# Editing a minibinder against a Phenylobacterium DUF2141 protein

The target, a DUF2141 domain-containing protein from Phenylobacterium sp.: MFAKHIAAAAVAAFTLLASSAQANDVTVDGSGVLHVAIAGVSAARGHVRVAICSVSDFLKDCRYEGAAPATPGVTVVTVKDLPPGVYAAQAYEDRNDNHSVDRNILGVPRVGVGFSNNAPIHLAPPSFQSAAFTYAGGDQTISFTLRHFGG

The starting design, a helical minibinder of 91 residues: MEFEPISKEAFEALSPREQRVYLAFMRDVEREVDAYAEKVRRKAREGYSAREIAEALRELEAYDDKNPLFQEHPDVRRRFKAALARELAKL

A model of the two together, with the target as the first chain:
């Protein structure tokens, strides 16, 4: 239950420029799939779970989800039926298949967690803006790395 | 532009826009520090010991060996540790 928020450091970290300006805005009813390549996976059992969130449900119950059996190193999770739009992705290792992020008594994750754009996780989850990416429809791949707290 | 640990002199050398970004960052940090202080108080009321709570706080600091926020911002680390030490001392 880390609330928000906009960390000014995340704003200042605009040095991570994405040159993703090639979007030709063609609305295609998509049979396309978002592929989420999750690096930094340490789990050899259970699943890596991904939630794809709009700005309105970010850090809440996100509408679009995917999961794949955990593969140490990189696990690729697919998310289907995602309409074109602006989203943030979040992922975690679900080592015991309990469908939640295992946490200590203060809410610090005990498994790898991560956000799109490698948005920083300092004292709280990142802002939506720092994790935001555009899904244009069709087959698209994003990637980010899980972070591990001590535990 | 990255935030680095800064002195008063370094802050004053920033542009007005950069100063606003830094102050917004520090305001968010203080909000999160306060939230953690409240979590500590709540867990103490639930019967957790000071040792158990301190261990959970150390797990936060061990992010990728060391918490990069604390490495990059010693003033944030100092504020965080002081606030939570005050709460732990009450137990």
């Amino acid at each position: 239950m880390f609330a928000k928020h906009i960390a000014a450091a995340a704003v200042a970290a605009f040095t991570l420029l994405a040159s993703s300006a090639q979007a030709n805005d063609v609305t295609v009813d998509g049979s396309g799939v978002l592929h989420v390549a999750i690096a930094g996976v340490s789990a050899a059992r259970g699943h890596v779970r991904v939630a794809i969130c709009s700005v309105s449900d970010f850090l809440k119950d996100c509408r679009y989800e995917g999961a794949a059996p955990a593969t140490p190193g990189v696990t690729v999770v697919t998310v289907k039926d995602l309409p074109p739009g602006v989203y943030a992705a979040q992922a975690y290792e679900d080592r015991n298949d309990n469908h939640s992020v295992d946490r200590n008594i203060l809410g610090v994750p005990r498994v790898g967690v991560g956000f799109s754009n490698n948005a920083p996780i300092h004292l709280a989850p990142p802002s939506f803006q720092s994790a935001a990416f555009t899904y244009a429809g069709g087959d698209q791949t994003i990637s980010f790395t899980l972070r591990h707290f001590g535990g | 532009m990255e935030f680095e640990p800064i002195s008063k002199e370094a802050f004053e050398a920033l542009s007005p826009r950069e100063q606003r970004v830094y102050l917004a960052f520090m305001r968010d940090v203080e909000r999160e520090v306060d939230a953690y202080a409240e979590k500590v108080r709540r867990k103490a009321r639930e019967g957790y010991s000071a040792r158990e709570i301190a261990e959970a706080l150390r797990e936060l600091e061990a992010y990728d060996d060391k918490n990069p926020l604390f490495q990059e911002h010693p003033d944030v680390r100092r504020r965080f540790k002081a606030a939570l030490a005050r709460e732990l001392a009450k137990l």

Every structure and every effect on binding described here comes from computation, not from an experiment.

The site is made of target loops. One stretch carries Asn104, Ile105, Leu106, Val108 and Arg110, another runs from Ile121 to Ala124, and a third lies around Phe149. The starting binder meets them mostly with its second and third helices, while the fourth and fifth reach the target's His122 and Leu123. Each mutant is built on the running best and compared with it.

## Asp64 to Val

Would Asp64 to Val make the binder better?

Prediction: probably, yes. Asp64, on the binder's third helix, has no stable contact with the target, whereas valine grazes the target's Leu123. The pose shifts, and binder Val40 comes to rest against target Leu106. A nonpolar side chain plausibly suits the neighborhood of Leu123 better than a charge does. The edit is carried forward.

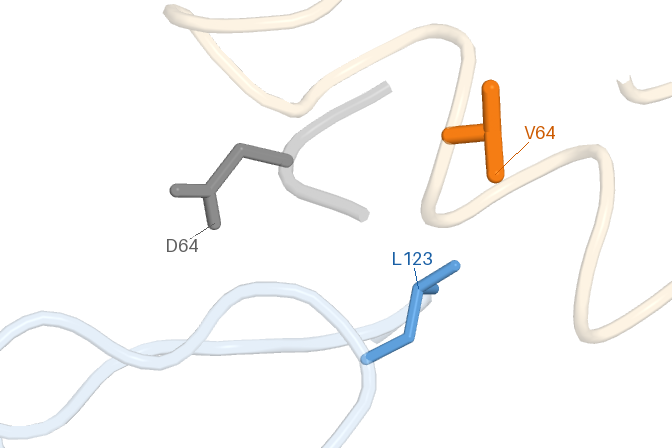
Asp64 to Val near target Leu123, with the old binder laid onto the new pose, the old side chain gray, the new one orange and the target blue. The close-ups each come from a single predicted structure, whose polar contacts are dashed; the text follows the consensus of the predictions, so the two can differ.

## Asp28 to Glu, Tyr63 to Gly and Asp65 to Arg

Do Asp28 to Glu, Tyr63 to Gly and Asp65 to Arg together reduce affinity?

Prediction: no, affinity seems to increase. On the second helix, Asp28 makes no lasting contact, but the longer glutamate lies against target His122 and hydrogen bonds to it and to the backbone of Leu123.

On the third helix, Tyr63 hydrogen bonds to the backbone of target Ile121, His122 and Phe149 and leans on the latter two, while glycine only brushes Phe149 and Gly150. Binder Asn67 now meets His122, perhaps using the freed space. Position 65 stays clear of the target. No single edit can take the credit, and all three are kept.

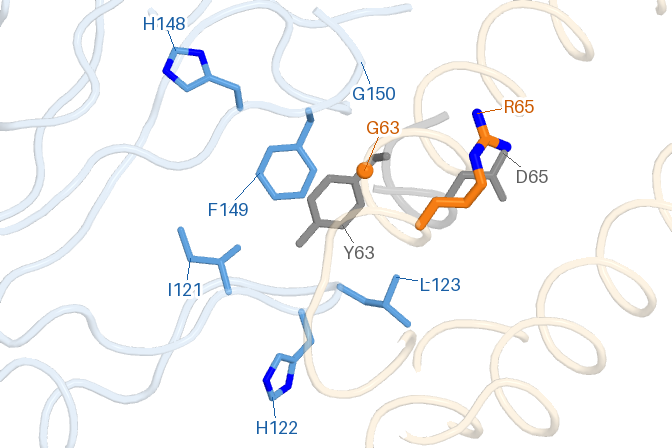
Tyr63 to Gly and Asp65 to Arg, with target Ile121 to Leu123 and His148 to Gly150.

## Lys43 to Arg, Ile53 to Phe and Glu59 to Met

Is the mutant with Lys43 to Arg, Ile53 to Phe and Glu59 to Met a better binder than the running best?

Prediction: no, it is a far poorer one. It cannot be placed reliably on the target, so only the old contacts are known. Binder Lys43 rests on target Ile105, Ile53 skims Ile105 and Leu106, and Glu59 forms a hydrogen bond with Asn104 and a salt bridge with Arg110. Methionine cannot pair with that charge, though any of the edits could be responsible. None is kept.

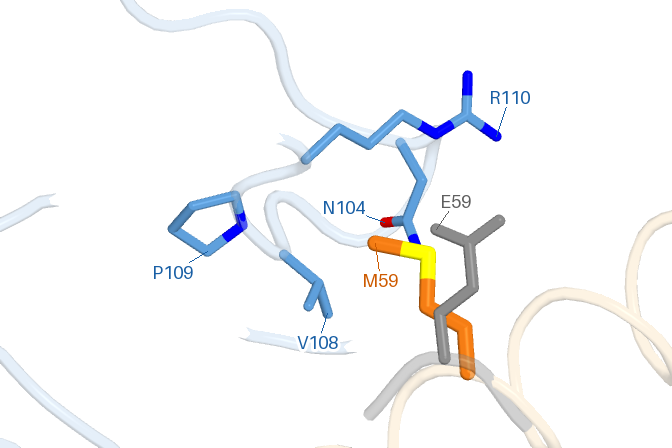
Glu59 to Met, laid onto the earlier design's pose, with target Asn104, Val108, Pro109 and Arg110.

## His73 to Phe

Is the His73 to Phe mutant a stronger binder than the running best?

Prediction: yes, stronger. Position 73 sits in a binder loop, and neither side chain holds a contact with the target. Elsewhere, target His122 trades its hydrogen bond with binder Glu28 for one with Asn67. The contacts don't really explain the gain, which may be indirect. Phe73 joins the running best.

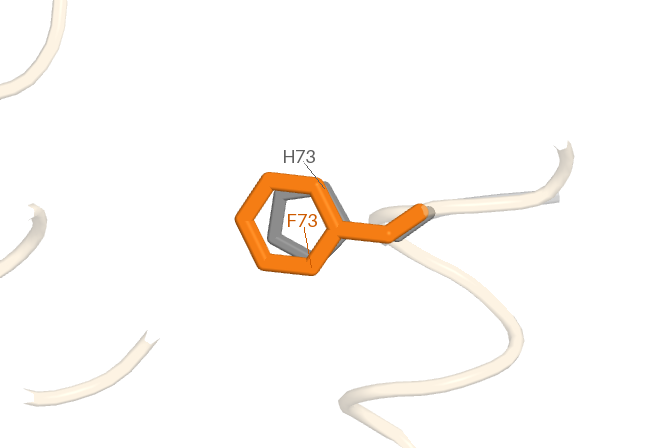
His73 to Phe, with no target residue close enough to be drawn.

## Glu18 to Asn, Lys43 to Arg and Glu52 to Tyr

What's the verdict on Glu18 to Asn, Lys43 to Arg and Glu52 to Tyr?

Prediction: unfavorable, with much weaker binding. Again no trustworthy pose emerges. In the running best, Glu18 is off the interface, Lys43 lies against target Ile105, and Glu52 just reaches that same residue. Arg43 is shared with the earlier mutant that lost its pose, which makes it a suspect without isolating it. All three edits are dropped.

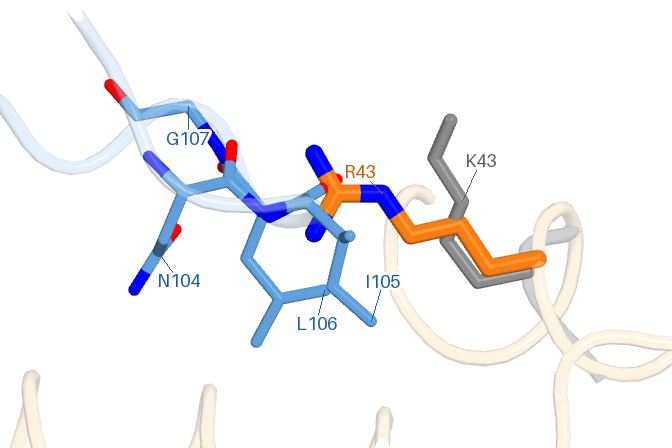
Lys43 to Arg, laid onto the earlier design's pose, with target Asn104 to Gly107.

## Ile53 to Leu, Leu57 to Ala and Leu69 to Val

Do Ile53 to Leu, Leu57 to Ala and Leu69 to Val strengthen, weaken or preserve binding?

Prediction: they weaken it greatly, by this estimate, and leave the binding mode uncertain. Before the edits, Ile53 lightly touches target Ile105 and Leu106, Leu57 presses on Leu106, and Leu69, on the fourth helix, sits against His122. Shortening both leucines may remove nonpolar support from separate parts of the site, but the effects can't be teased apart. The running best stands.

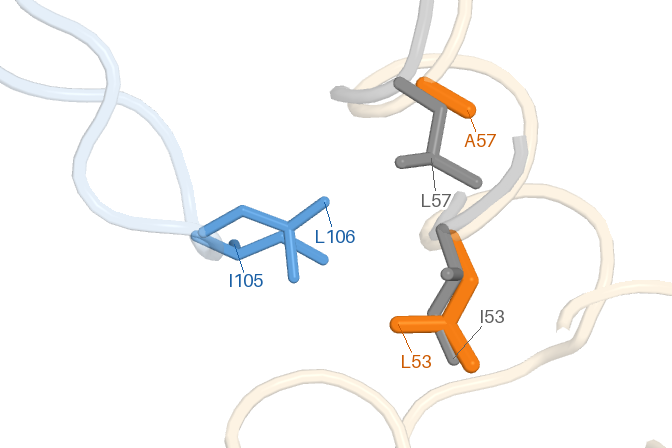
Ile53 to Leu and Leu57 to Ala, laid onto the earlier design's pose, with target Ile105 and Leu106.

## Glu28 to Arg, Val40 to Leu and Phe70 to Lys

Would Glu28 to Arg, Val40 to Leu and Phe70 to Lys improve the binder?

Prediction: probably not; it looks far worse. Glu28 lies against target His122 and hydrogen bonds to the backbone of Leu123 and Ala124. Arginine gives this up for a bond to the backbone of Pro125. Leu40 meets target Leu106 just as valine does, but Lys70 loses the phenylalanine's contact with Leu123.

Binder Phe25, Tyr36 and Ala56 also lose their packing with His122, Leu106 and Asn104, respectively. The loosened grip around Leu123 is a likely cause, though no edit is isolated. The set is discarded.

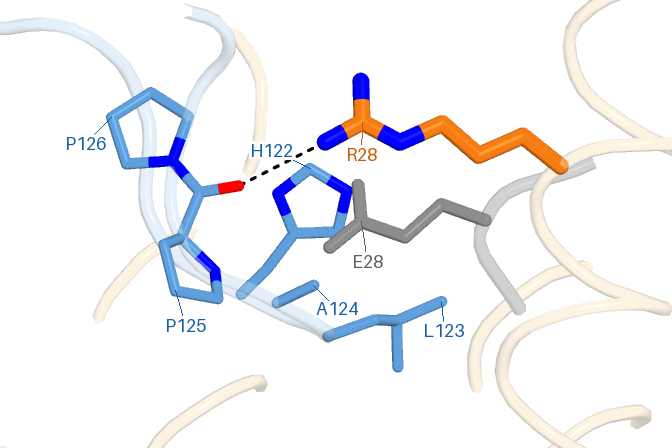
Glu28 to Arg, with target His122 to Pro126.

## Asn67 to His

Does Asn67 to His reduce affinity for the target?

Prediction: yes, it seems to fall sharply. From a binder loop, Asn67 hydrogen bonds to target His122 and the backbone of Ile121. Histidine keeps the backbone bond but merely rests against His122. Binder Glu28 gains a bond to His122 and loses the one to Ala124. The compact amide seems to fit this polar network better than a ring does, and Asn67 stays.

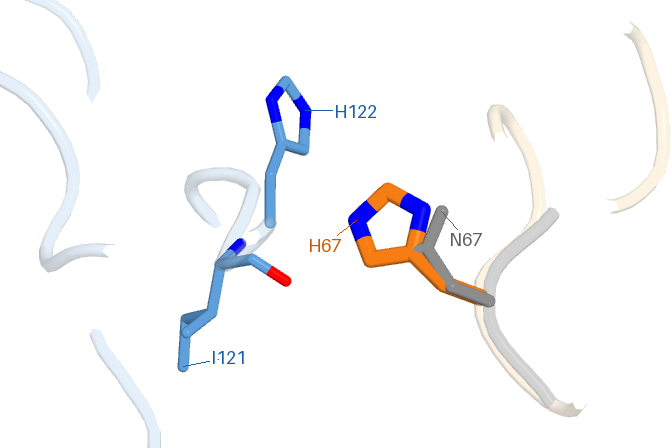
Asn67 to His, with target Ile121 and His122.

## Leu60 to Tyr

Is the Leu60 to Tyr mutant a better binder than the running best?

Prediction: no, it is much poorer. Both side chains reach from the third helix to target Val108. With tyrosine, binder Glu28 gains contact with Leu123, but Asn67 loses its bond to the backbone of Ile121. The larger ring may nudge the interface out of alignment, although these modest changes only partly explain so large a drop. Leu60 is retained.

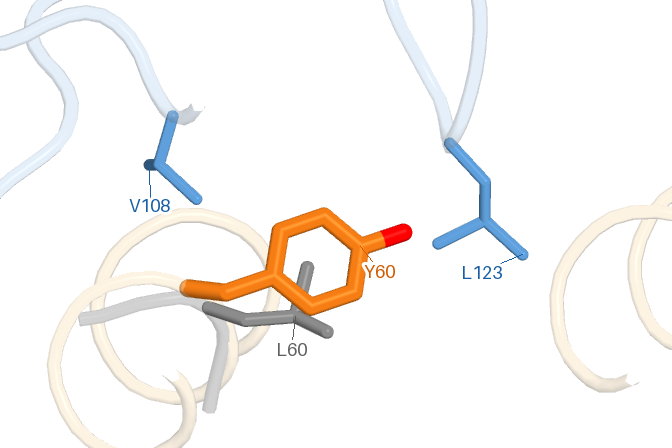
Leu60 to Tyr, with the old binder laid onto the new pose, near target Val108 and Leu123.

## Lys39 to Leu, Leu57 to Ala and Glu59 to Leu

Do Lys39 to Leu, Leu57 to Ala and Glu59 to Leu give a stronger binder?

Prediction: no, a far weaker one, without a dependable pose. In the running best, Lys39 lies along target Leu106 and hydrogen bonds to its backbone, Leu57 also contacts Leu106, and Glu59 engages Asn104 and Arg110. Leucine side chains cannot form those polar bonds, and alanine has little reach. Any of these losses could matter, and none of the edits is adopted.

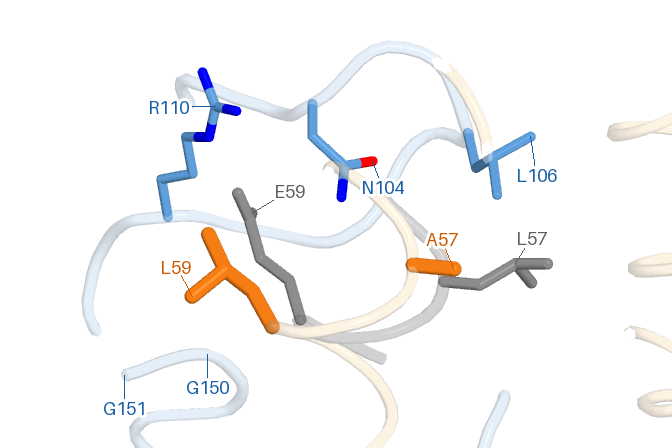
Glu59 to Leu and Leu57 to Ala, laid onto the earlier design's pose, with target Asn104, Leu106, Arg110, Gly150 and Gly151.

## Lys43 to Arg

What's the verdict on Lys43 to Arg by itself?

Prediction: unfavorable, with far weaker binding. The lysine, on the second helix, rests on target Ile105, and with arginine the binder can no longer be confidently positioned. The charge is unchanged, so shape may be the problem, with the broad guanidinium group fitting poorly here. This edit alone could account for both earlier mutants that contain it, leaving their other edits unjudged. Lys43 stays.

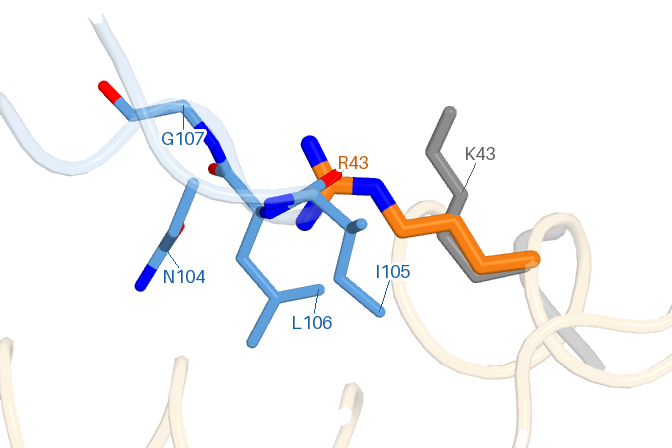
Lys43 to Arg alone, laid onto the earlier design's pose, with target Asn104 to Gly107.

## Val29 to Ala

Does Val29 to Ala strengthen, weaken or preserve binding?

Prediction: it weakens it, by this estimate. Either residue, on the second helix, makes only glancing contact with target Leu123. With alanine, however, binder Glu28 and Asn67 lose their bonds to the backbone of Ala124 and Ile121, respectively. Valine's bulk may help hold those partners in place, and it is retained.

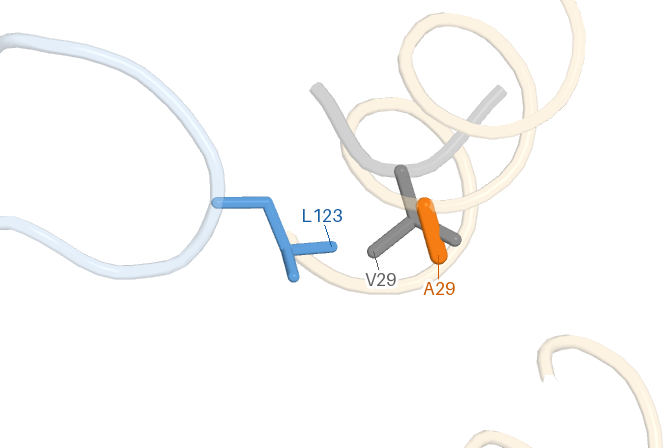
Val29 to Ala, with target Leu123.

## Glu28 to Ala

Would Glu28 to Ala make the binder better?

Prediction: probably not; it looks much worse. Alanine loses both the contact with target His122 and the hydrogen bonds to the backbone of Leu123 and Ala124. With nothing else edited, this suggests that the glutamate is an anchor, its carboxylate probably accepting bonds from the loop's backbone amides. The edit is dropped.

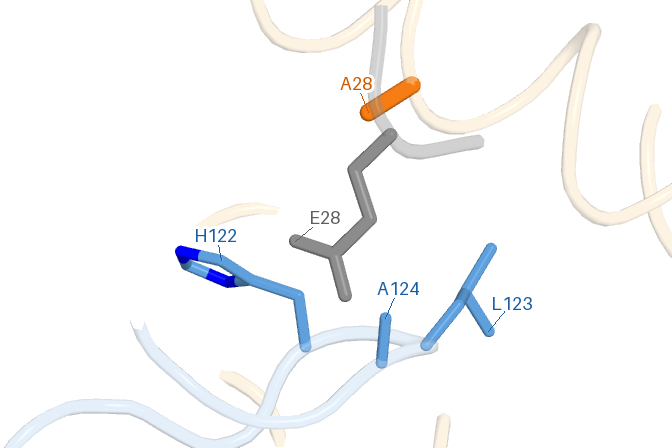
Glu28 to Ala, with target His122, Leu123 and Ala124.

## Leu69 to Glu

Does Leu69 to Glu reduce affinity?

Prediction: yes, it seems to drop steeply. Glutamate keeps the leucine's contact with target His122 and adds a hydrogen bond to it. But binder Glu28 also turns to His122, abandoning the backbone of Leu123 and Ala124, and Asn67 loses its bond to the histidine. The new bond apparently disrupts a better arrangement, so Leu69 stays.

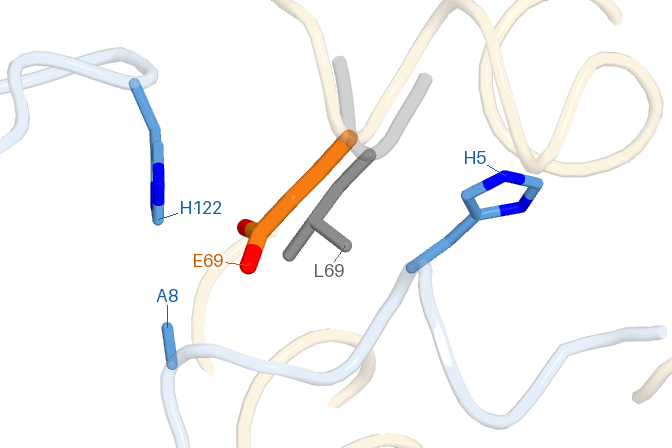
Leu69 to Glu, with the old binder laid onto the new pose, near target His5, Ala8 and His122.

## Glu28 to Trp

Is the Glu28 to Trp mutant a better binder than the running best?

Prediction: no, it is far poorer. Tryptophan lies against target His122 and Leu123 but lacks the glutamate's backbone bonds. Binder Ala62 gains contact with Gly150, while Phe25 leaves His122, Tyr36 leaves Leu106, and Asn67 lets go of Ile121. Like arginine and alanine, tryptophan has no carboxylate, and bulk seems to be no substitute. Glu28 is retained.

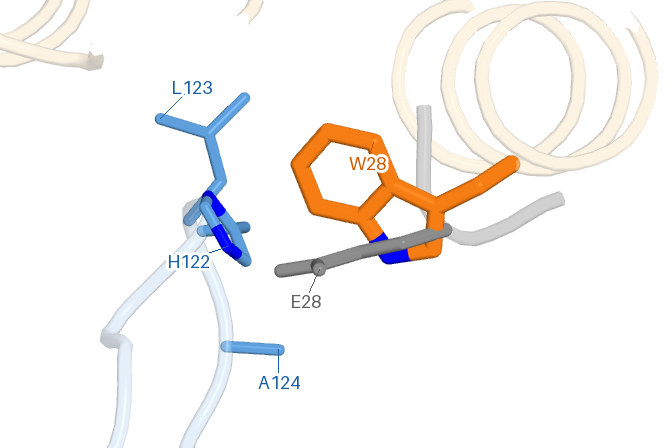
Glu28 to Trp, with target His122, Leu123 and Ala124.

## What this target wants from a binder

The best design overall: MEFEPISKEAFEALSPREQRVYLAFMREVEREVDAYAEKVRRKAREGYSAREIAEALRELEAGVRKNPLFQEFPDVRRRFKAALARELAKL

It carries Asp28 to Glu, Tyr63 to Gly, Asp64 to Val, Asp65 to Arg and His73 to Phe. It has a confidently modelled interface and is predicted to bind far better than the starting design.

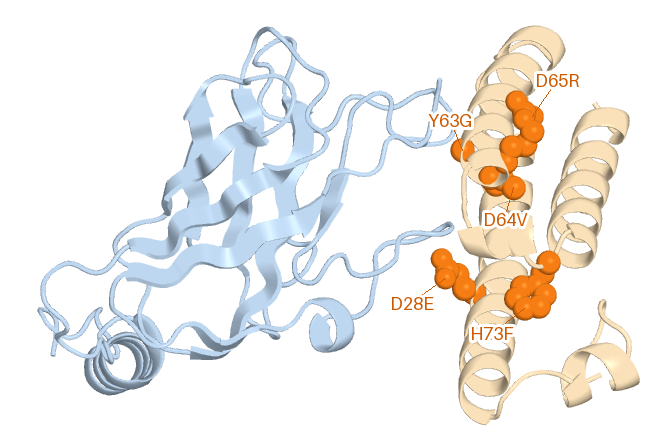
The final complex, with the target pale blue, the binder pale orange and the side chains that differ from the start as orange spheres.

Along the target's Ile121 to Ala124 loop, the predictions favor well-placed polar partners: a glutamate at binder position 28 for the backbone and an asparagine at 67 for Ile121 and His122. Around them they favor nonpolar side chains, with Leu69 against His122, Val29 and Val64 near Leu123, and Phe73 away from the target. Phe70 and Phe80 also contact Leu123, and Gly63 and Lys66 bond to the backbone from His148 to Gly150, though none of these four is tested alone.

On the other loop, the predictions favor lysine at binder position 43 against Ile105 and leucine at 60 against Val108. Binder Tyr36, Lys39, Val40, Ala56 and Leu57 surround Leu106, and Glu59 pairs with Asn104 and Arg110, but their individual worth is unresolved.

The predictions argue against arginine at 43, rings at 28, 60 or 67, alanine at 28 or 29, and an acid at 69. Above all, they disfavor new contacts that come at the cost of hydrogen bonds to the backbone around His122.